Client: My target is a bacterial protein annotated as "pathogenicity locus", possibly one domain of it: MLQKEKNRTGDLQKIPGVGANMEQYLQNIGIHCIADLKGKDPEELYHLDCLKKGFQEDRCVLYVFRCAVYFAEHEQHENG

My starting antibody Fv is: VH: EVQLVQSGAEVKKPGASVKVSCKASGYTFTNHVIYWVRQAPGQGLEWIGEIEPMFGMTNFNEKFKSRATLTVDTSTSTAYLELSSLRSEDTAVYYCARDGSEDYWGQGTLVTVSS VL: DIQMTQSPSSLSASVGDRVTITCKASQNVYLSGAWFQQKPGKAPKGLIRSATSLESGVPSRFSGSGSGTDFTLTISSLQPEDFATYYCQQGLSLSMTFGQGTKVEIK

In silico complex, binder last:
């Protein structure tokens, strides 16, 4: 089995709804790979993104963060 | 131009359900959350919940969580609020609104619940 | 839930007056305070987003200030068309909440 680096550029874009812009938003708040999302609170990620930018983001960003955390936490559960 | 056009007024009896539609146009429907607010006669604004149309993900005011259902039909760019087990205190104008950098609201739908 | 409490519940003012409405959040909402105007029989209209940003088409006599738990809407020179009910709102948490409203009456 090949070992994978968890910090590869573009890893985050495997998440549904995460394109280049959303990847940049996540990187700006300290999320660089899918593993970094495990155990994170999507509301806290949204709060950090808003603080970093100095304005309230559209609420759709919050839902992308919810999906991203869910994806990261269920990545290893392949039921079928 | 962005528009949200809601279905017409409804009169319901206690215990019934109502389904209010909100047809969106003038923007990419799946790019914005749609939220729902109601206003009882002479009262303030009460947030009911919201739906993110790309994933169908929802969130609700706990007060409504057991009775409210939010759905979307992306092929028609339409959002729906269904409220079940209606009571007289559910009499209100129901609004849909699009979240985003610019403010857009539907015209409101009066739902009257009376015996 | 984050409660938003407005003050005052109503006020009367003359054309040209400076009007100030305040809103207090029950917990820190950072910059996520917003303000809405509603006239009778009409849907609400957004005025201020992110505490201080005027929405498109809003006259410059409206301004917002504050952060954290304390937010203020100011109308620098009240006009006859400004009589309405004003609501503050927070959209930071998963559950949005509105203040109870402030009715502004023109003397």
């Amino acid at each position: 089995m090949l070992q994978k680096e968890k910090n590869r550029t573009g890893d985050l874009q495997k998440i549904p709804g995460v394109g280049a812009n959303m990847e940049q938003y996540l990187q700006n708040i300290g999320i660089h790979c899918i593993a970094d999302l495990k155990g994170k609170d999507p509301e806290e990620l949204y709060h950090l993104d808003c603080l970093k930018k100095g304005f309230q983001e559209d609420r759709c960003v919050l839902y992308v963060f919810r999906c991203a955390v869910y994806f990261a936490e269920h990545e290893q559960h392949e039921n079928g | 131009e962005v528009q949200l056009v809601q279905s017409g007024a409804e009169v319901k009896k206690p215990g019934a359900s109502v389904k209010v539609s909100c047809k969106a146009s003038g923007y990419t429907f799946t790019n914005h959350v749609i939220y729902w607010v109601r206003q009882a006669p002479g009262q303030g604004l009460e947030w009911i919940g919201e739906i993110e149309p790309m994933f169908g993900m929802t969130n609700f005011n706990e007060k409504f969580k057991s009775r409210a259902t939010l759905t979307v039909d992306t092929s028609t760019s339409t959002a729906y609020l269904e409220l079940s087990s209606l009571r007289s205190e559910d009499t209100a104008v129901y609004y849909c609104a699009r979240d985003g950098s610019e403010d857009y609201w539907g015209q409101g739908t009066l739902v009257t619940v009376s015996s | 839930d984050i409660q938003m409490t407005q003050s005052p519940s109503s006020l009367s003012a003359s054309v040209g007056d400076r009007v100030t409405i305040t809103c207090k959040a029950s917990q820190n909402v950072y910059l996520s305070g917003a303000w809405f105007q509603q006239k009778p029989g009409k849907a609400p209209k957004g005025l201020i987003r992110s505490a201080t940003s005027l929405e498109s088409g809003v006259p410059s006599r409206f301004s917002g200030s504050g952060s954290g738990t304390d937010f203020t809407l100011t109308i620098s020179s009240l006009q006859p068309e400004d009589f309405a009910t004003y609501y503050c709102q927070q959209g930071l948490s998963l559950s949005m909440t509105f203040g109870q409203g402030t009715k502004v009456e023109i003397k």

Where does it sit?

Consultant: On helices and adjoining loops around the target's Arg59 and Tyr63. Antibody residues carry H: or L: for heavy or light chain, target residues have no prefix, and numbering is sequential along each chain. Every structure and binding verdict here is computed, not measured.

Client: H:Gly56 in CDR-H2 has no stable target contact. Should H:G56L be considered a gain-of-binding mutant?

Consultant: No, predicted binding is about neutral. Leucine finds no lasting partner either, so glycine stays.

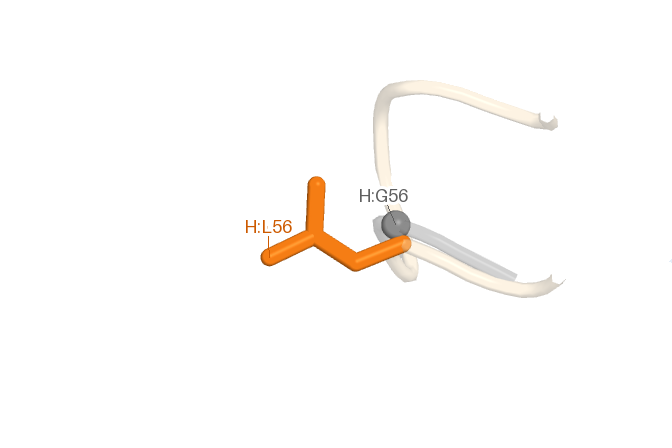
H:G56L, with no target residue near enough to draw; close-ups show old side chains gray, new ones orange and target residues blue. The close-ups each come from a single predicted structure, whose polar contacts are dashed; the description keeps to bonds found in a majority of the models.

Client: H:Phe55 rests against Pro16, Val64 and Cys67, while H:Gly100 and framework L:Arg49 graze the loop around Asp58. Should I expect H:F55I + H:G100R + L:R49P to leave binding intact, or change it?

Consultant: Change it, much for the worse, in the prediction. No reliable pose emerges, so contacts cannot identify a culprit.

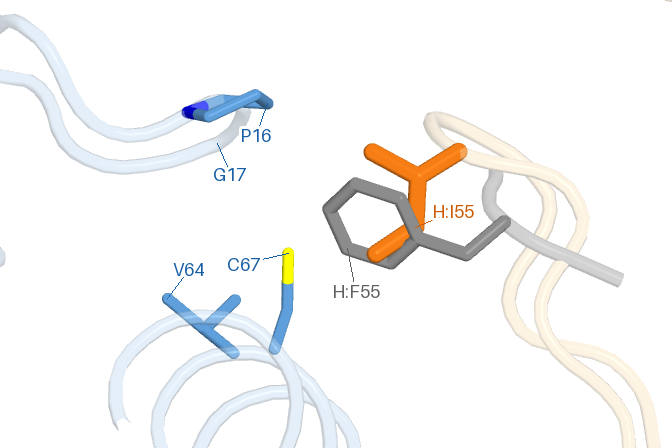
H:F55I beside Pro16, Gly17, Val64 and Cys67.

Client: H:Met57 touches Tyr63 and Arg66. The backbones of L:Ser93 and L:Leu94 hydrogen-bond to Arg59, and that leucine meets Glu43 and Leu62. Describe the consequence of H:M57R + L:S93R + L:L94K briefly.

Consultant: Steep predicted decline, with no dependable pose. Adding positive charges near Arg59 and Arg66 may cause repulsion.

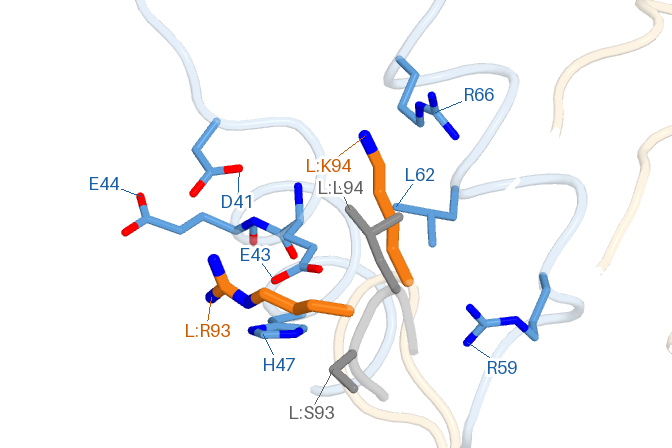
L:S93R + L:L94K laid onto the earlier pose, near Glu43, Arg59 and Leu62.

Client: H:Phe55 covers the Val64 patch, H:Asp103 has no regular partner, and L:Met96 lies against Arg59. Tell me whether H:F55L + H:D103Y + L:M96L affects binding.

Consultant: It seems to: predicted binding improves, making this the running best. Both leucines keep their predecessors' contacts, H:Tyr103 brushes Gln56, and CDR-H2 gains packing on Gly17, Cys60 and Cys67. The loop may settle better, but no single mutation can take credit.

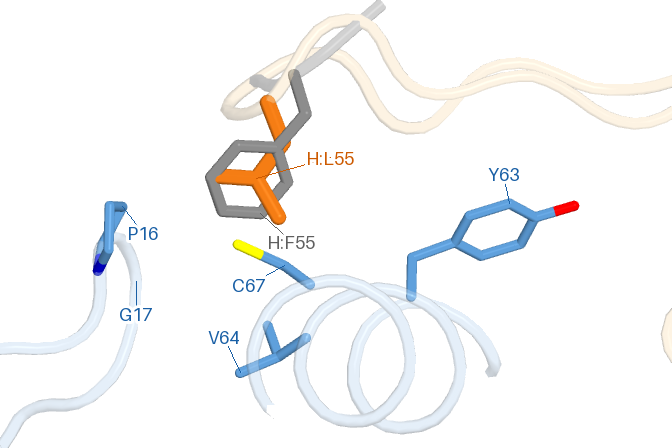
H:F55L beside Pro16, Val64 and Cys67.

Client: H:Val33 in CDR-H1 nestles against Arg59, Cys60 and Tyr63, and L:Leu96 against Arg59. Claim: H:V33F + L:L96P beats the running best. Agree or disagree?

Consultant: Disagree; it is predicted to bind far worse, and its placement is uncertain. Phenylalanine may crowd a tight space, or proline may distort CDR-L3.

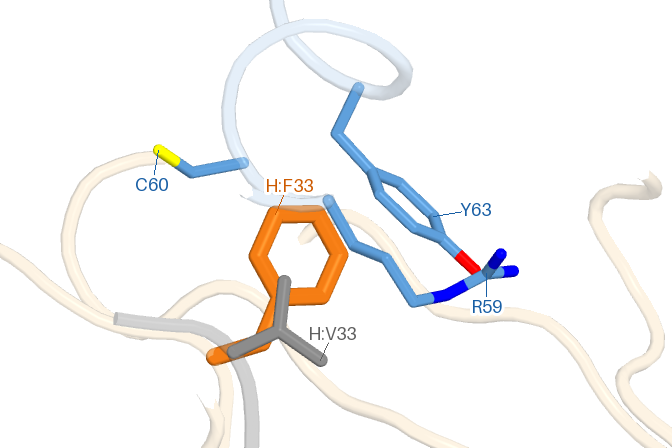
H:V33F laid onto the earlier pose, with Arg59, Cys60 and Tyr63.

Client: L:Ser93, L:Leu94 and L:Leu96 all contact Arg59, and L:Leu94 also meets Glu43, Leu62 and Tyr63. Suppose L:S93R + L:L94F + L:L96F were present. Would this be a poorer binder?

Consultant: Yes, a poorer one, as modelled. L:Arg93 reaches Glu43, and L:Phe94 adds Pro42 and Arg66 but loses the backbone hydrogen bond to Arg59. The added bulk may displace the loop.

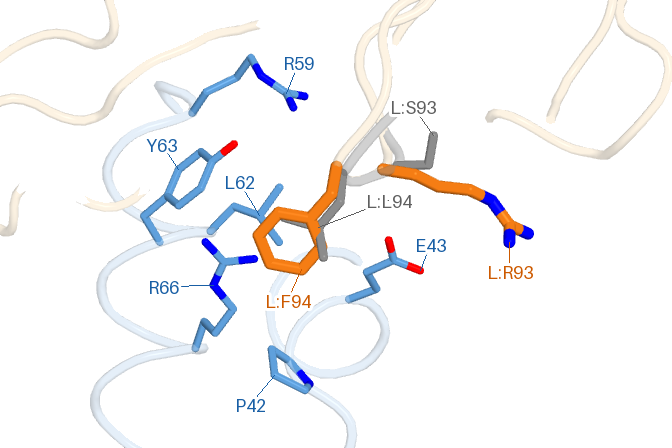
L:S93R + L:L94F near Pro42, Glu43, Arg59 and Arg66.

Client: L:Leu96 leans on Arg59. Should L:L96A alone be considered a gain-of-binding mutant?

Consultant: No, it loses predicted binding. Alanine scarcely reaches Arg59, suggesting that a longer side chain is needed to support the arginine.

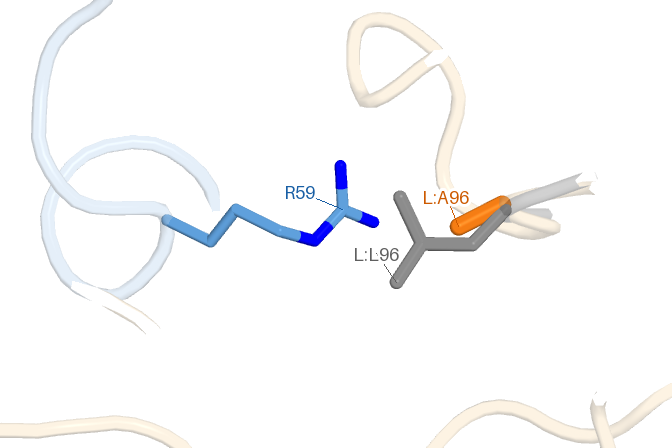
L:L96A beside Arg59.

Client: Through their backbones, H:Ser101 hydrogen-bonds to Asp58, and L:Gly91 to Gln56 and Arg59. Would H:S101N + L:G91E leave binding intact, or change it?

Consultant: Change it, with a large predicted loss. L:Glu91 keeps its backbone bonds, but H:Asn101 lets go of Asp58, and surrounding contacts rearrange. New hydrogen bonds elsewhere apparently fail to compensate.

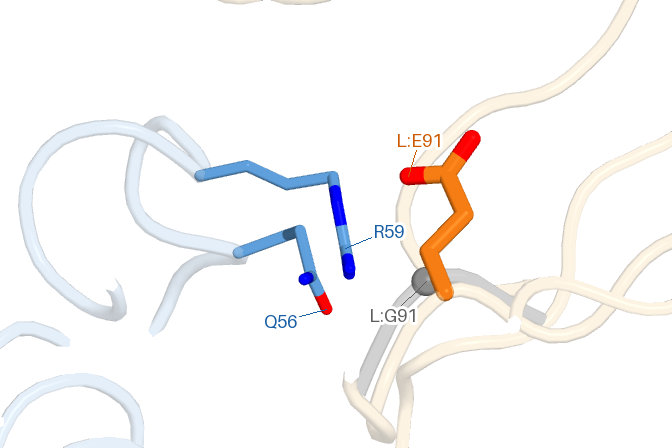
L:G91E beside Gln56 and Arg59.

Client: H:Glu50 forms a salt bridge with Arg59 and a hydrogen bond to Tyr63. H:Leu55 covers the Val64 patch, and L:Leu92 touches Tyr46 and His47. Sum up the consequence of H:E50Y + H:L55A + L:L92Y.

Consultant: Severe predicted decline, without a trustworthy pose. Removing Arg59's charge partner is a plausible cause, though the other mutations may contribute.

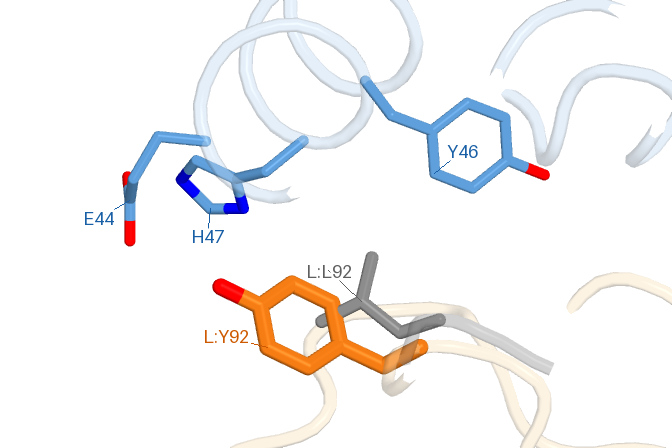
L:L92Y laid onto the earlier pose, near Glu44, Tyr46 and His47.

Client: L:Gly91 has those backbone bonds to Gln56 and Arg59. Tell me whether L:G91P affects binding.

Consultant: It seems to: modelled binding weakens. Proline keeps both bonds and presses against Gln56, but L:Tyr30 loses its hydrogen bond to His47. Glycine's small size or flexibility may matter here.

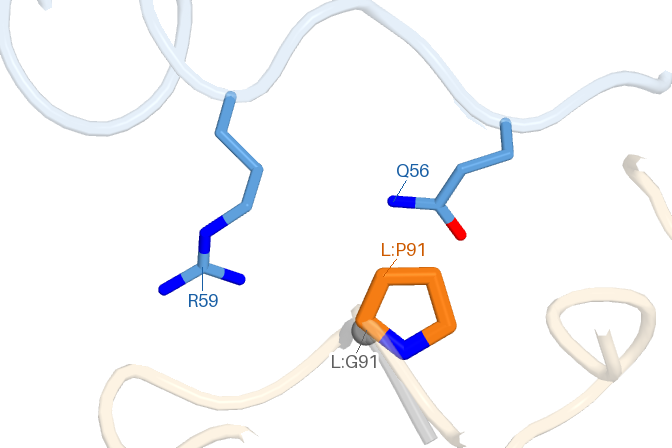
L:G91P beside Gln56 and Arg59.

Client: H:Asn31 skims Cys60, and L:Ser32 in CDR-L1 touches Gln56. Claim: H:N31D + L:S32I is a better binder than the running best. Agree or disagree?

Consultant: Agree, it is predicted to bind better, and both mutations carry forward. L:Ile32 spans Tyr46, His47, Cys50 and Gln56, while H:Asp31 only grazes Asp58 and Cys60. The new nonpolar packing probably outweighs L:Gly91's lost bond to Gln56, though neither mutation is tested alone.

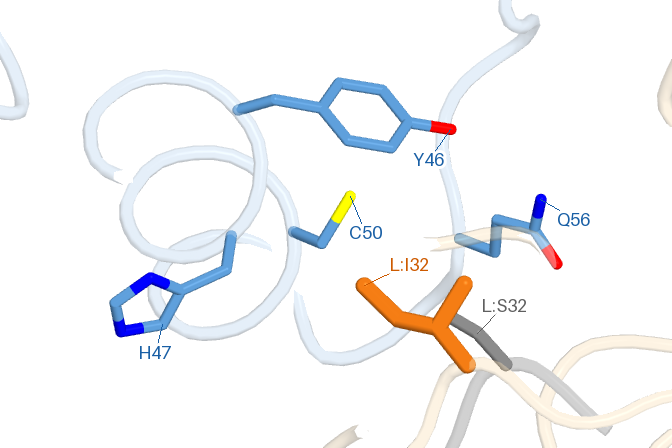
L:S32I among Tyr46, His47, Cys50 and Gln56.

Client: H:Leu55 covers the Val64 patch. In CDR-H3, H:Asp99 hydrogen-bonds to Arg59's backbone but sits near the like-charged Asp58, which H:Ser101 holds. With H:L55T + H:D99G + H:S101R, would this become a poorer binder?

Consultant: Yes, a far poorer one by prediction, with no credible pose. Any relief of repulsion may be outweighed by lost hydrogen bonding and nonpolar surface.

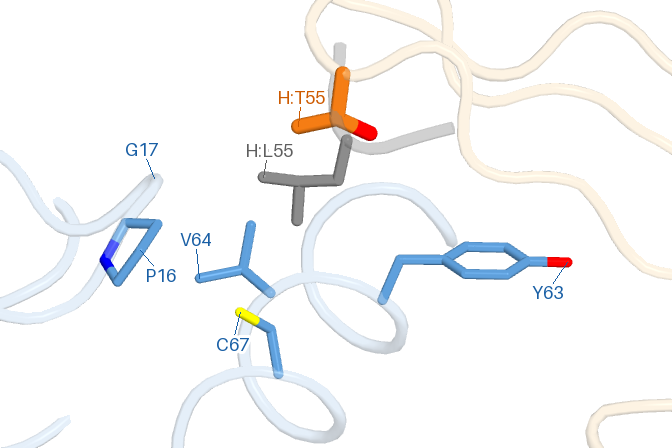
H:L55T near Pro16, Val64 and Cys67.

Client: H:Glu52 in CDR-H2 lies against Cys60 and Tyr63. Should H:E52F be considered a gain-of-binding mutant?

Consultant: Yes, it gains predicted binding and becomes the running best. Phenylalanine has the same partners, although H:His32 loses a hydrogen bond to Asp58. An aromatic ring likely suits this largely nonpolar surface better than a carboxylate, which is costly to shield from water.

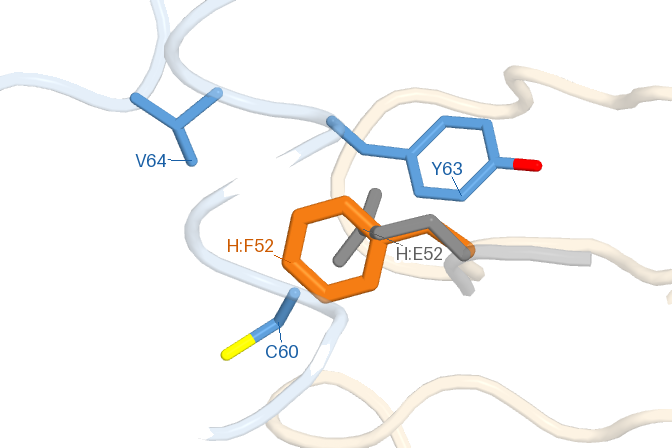
H:E52F beside Cys60, Tyr63 and Val64.

Client: H:Met57 contacts Tyr63, Arg66 and Cys67, while H:Asn59 brushes Tyr63 and Arg66. Should I expect H:M57L + H:N59M to leave binding intact, or change it?

Consultant: Leave it roughly intact, as computed, so neither is adopted. H:Leu57 keeps only Tyr63, and H:Met59 remains marginal. The lost packing seems to contribute little.

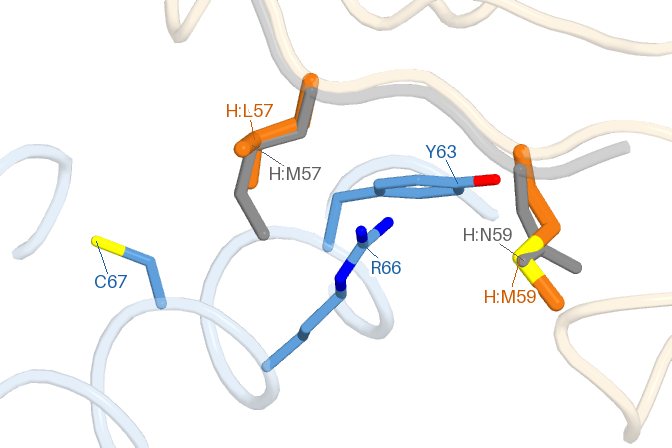
H:M57L + H:N59M near Tyr63, Arg66 and Cys67.

Client: L:Ser50 in CDR-L2 touches Phe55 and hydrogen-bonds to Gln56's backbone. Describe the consequence of L:S50V briefly.

Consultant: Sharp predicted decline. Valine contacts Gly54, Phe55 and Gln56 but has no hydroxyl for that bond. H:Asp99 and H:Ser101 also lose their hydrogen bonds to the target, so the serine may help align this whole stretch.

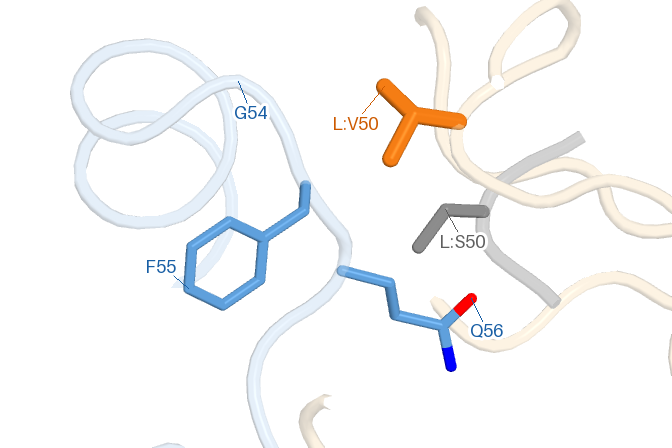
L:S50V beside Gly54, Phe55 and Gln56.

Client: H:His32 now only just reaches Asp58. Tell me whether H:H32P affects binding.

Consultant: It seems to: predicted binding weakens. Proline makes no lasting contact, and H:Leu55 slips off Val64. Direct contacts explain little; proline may reshape CDR-H1.

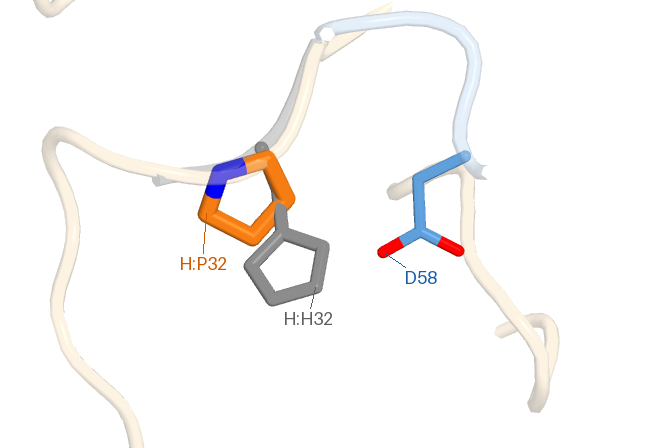
H:H32P near Asp58.

Client: H:Met57 still spans Tyr63, Arg66 and Cys67. Claim: H:M57L alone beats the running best. Agree or disagree?

Consultant: Disagree; predicted binding is about equal, so methionine stays. Leucine again touches only Tyr63, and L:Tyr30 loses its bond to His47. Covering Tyr63 may be enough at this position.

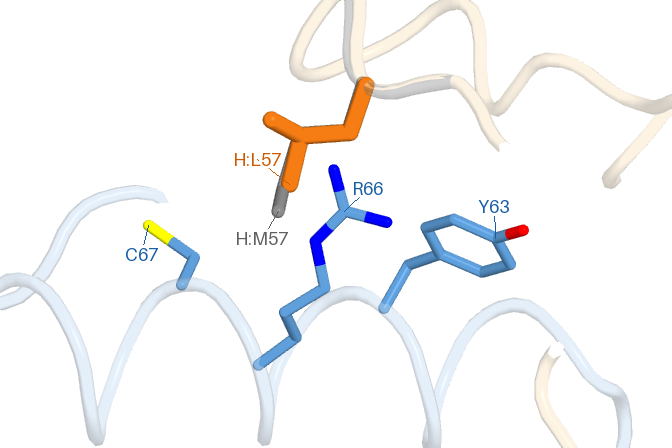
H:M57L beside Tyr63, Arg66 and Cys67.

Client: H:Gly100 grazes Asp58, and L:Ile32 sits among Tyr46, His47, Cys50 and Gln56. Suppose H:G100S + L:I32R were present. Would this be a poorer binder?

Consultant: Yes, a much poorer one is predicted, with no reliable placement. Arginine may be too long and charged for isoleucine's niche, or CDR-H3 may need its glycine.

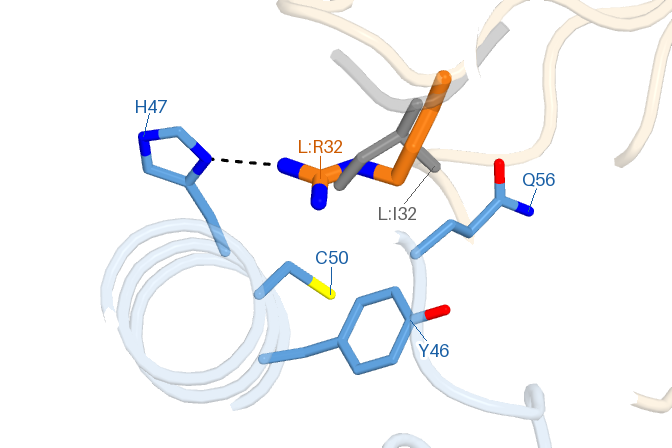
L:I32R among Tyr46, His47, Cys50 and Gln56.

Client: Which design is best overall?

Consultant: The one carrying H:N31D + H:E52F + H:F55L + H:D103Y + L:S32I + L:M96L. It is predicted to bind far better than the start, with a confidently modelled interface: VH: EVQLVQSGAEVKKPGASVKVSCKASGYTFTDHVIYWVRQAPGQGLEWIGEIFPMLGMTNFNEKFKSRATLTVDTSTSTAYLELSSLRSEDTAVYYCARDGSEYYWGQGTLVTVSS VL: DIQMTQSPSSLSASVGDRVTITCKASQNVYLIGAWFQQKPGKAPKGLIRSATSLESGVPSRFSGSGSGTDFTLTISSLQPEDFATYYCQQGLSLSLTFGQGTKVEIK

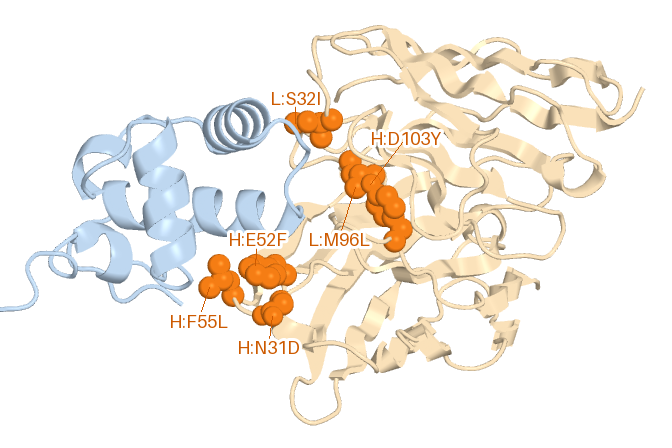
The final complex, with target pale blue, binder pale orange and side chains that differ from the start as orange spheres.

Client: What does this target want from a binder?

Consultant: The predictions favor surrounding Arg59 with an acid at H:50, backbone hydrogen bonds from CDR-L3, a compact H:Val33 and a medium nonpolar side chain at L:96. They favor keeping the hydrogen bonds from L:Ser50, H:Asp99 and H:Ser101 to the stretch from Gln56 to Arg59.

Around that polar core, they favor hydrophobic packing: phenylalanine at H:52 against Cys60 and Tyr63, leucine at H:55 on Pro16, Val64 and Cys67, and isoleucine at L:32 by Tyr46 and Cys50. H:57 accepts methionine or leucine. The preferences at H:52, L:50 and L:96 have single-mutation support; the other core and packing choices rest on combined mutants.

They disfavor proline at L:91 or H:32, alanine at L:96 and valine at L:50. Less certainly, they warn against extra bulk or positive charge around Arg59.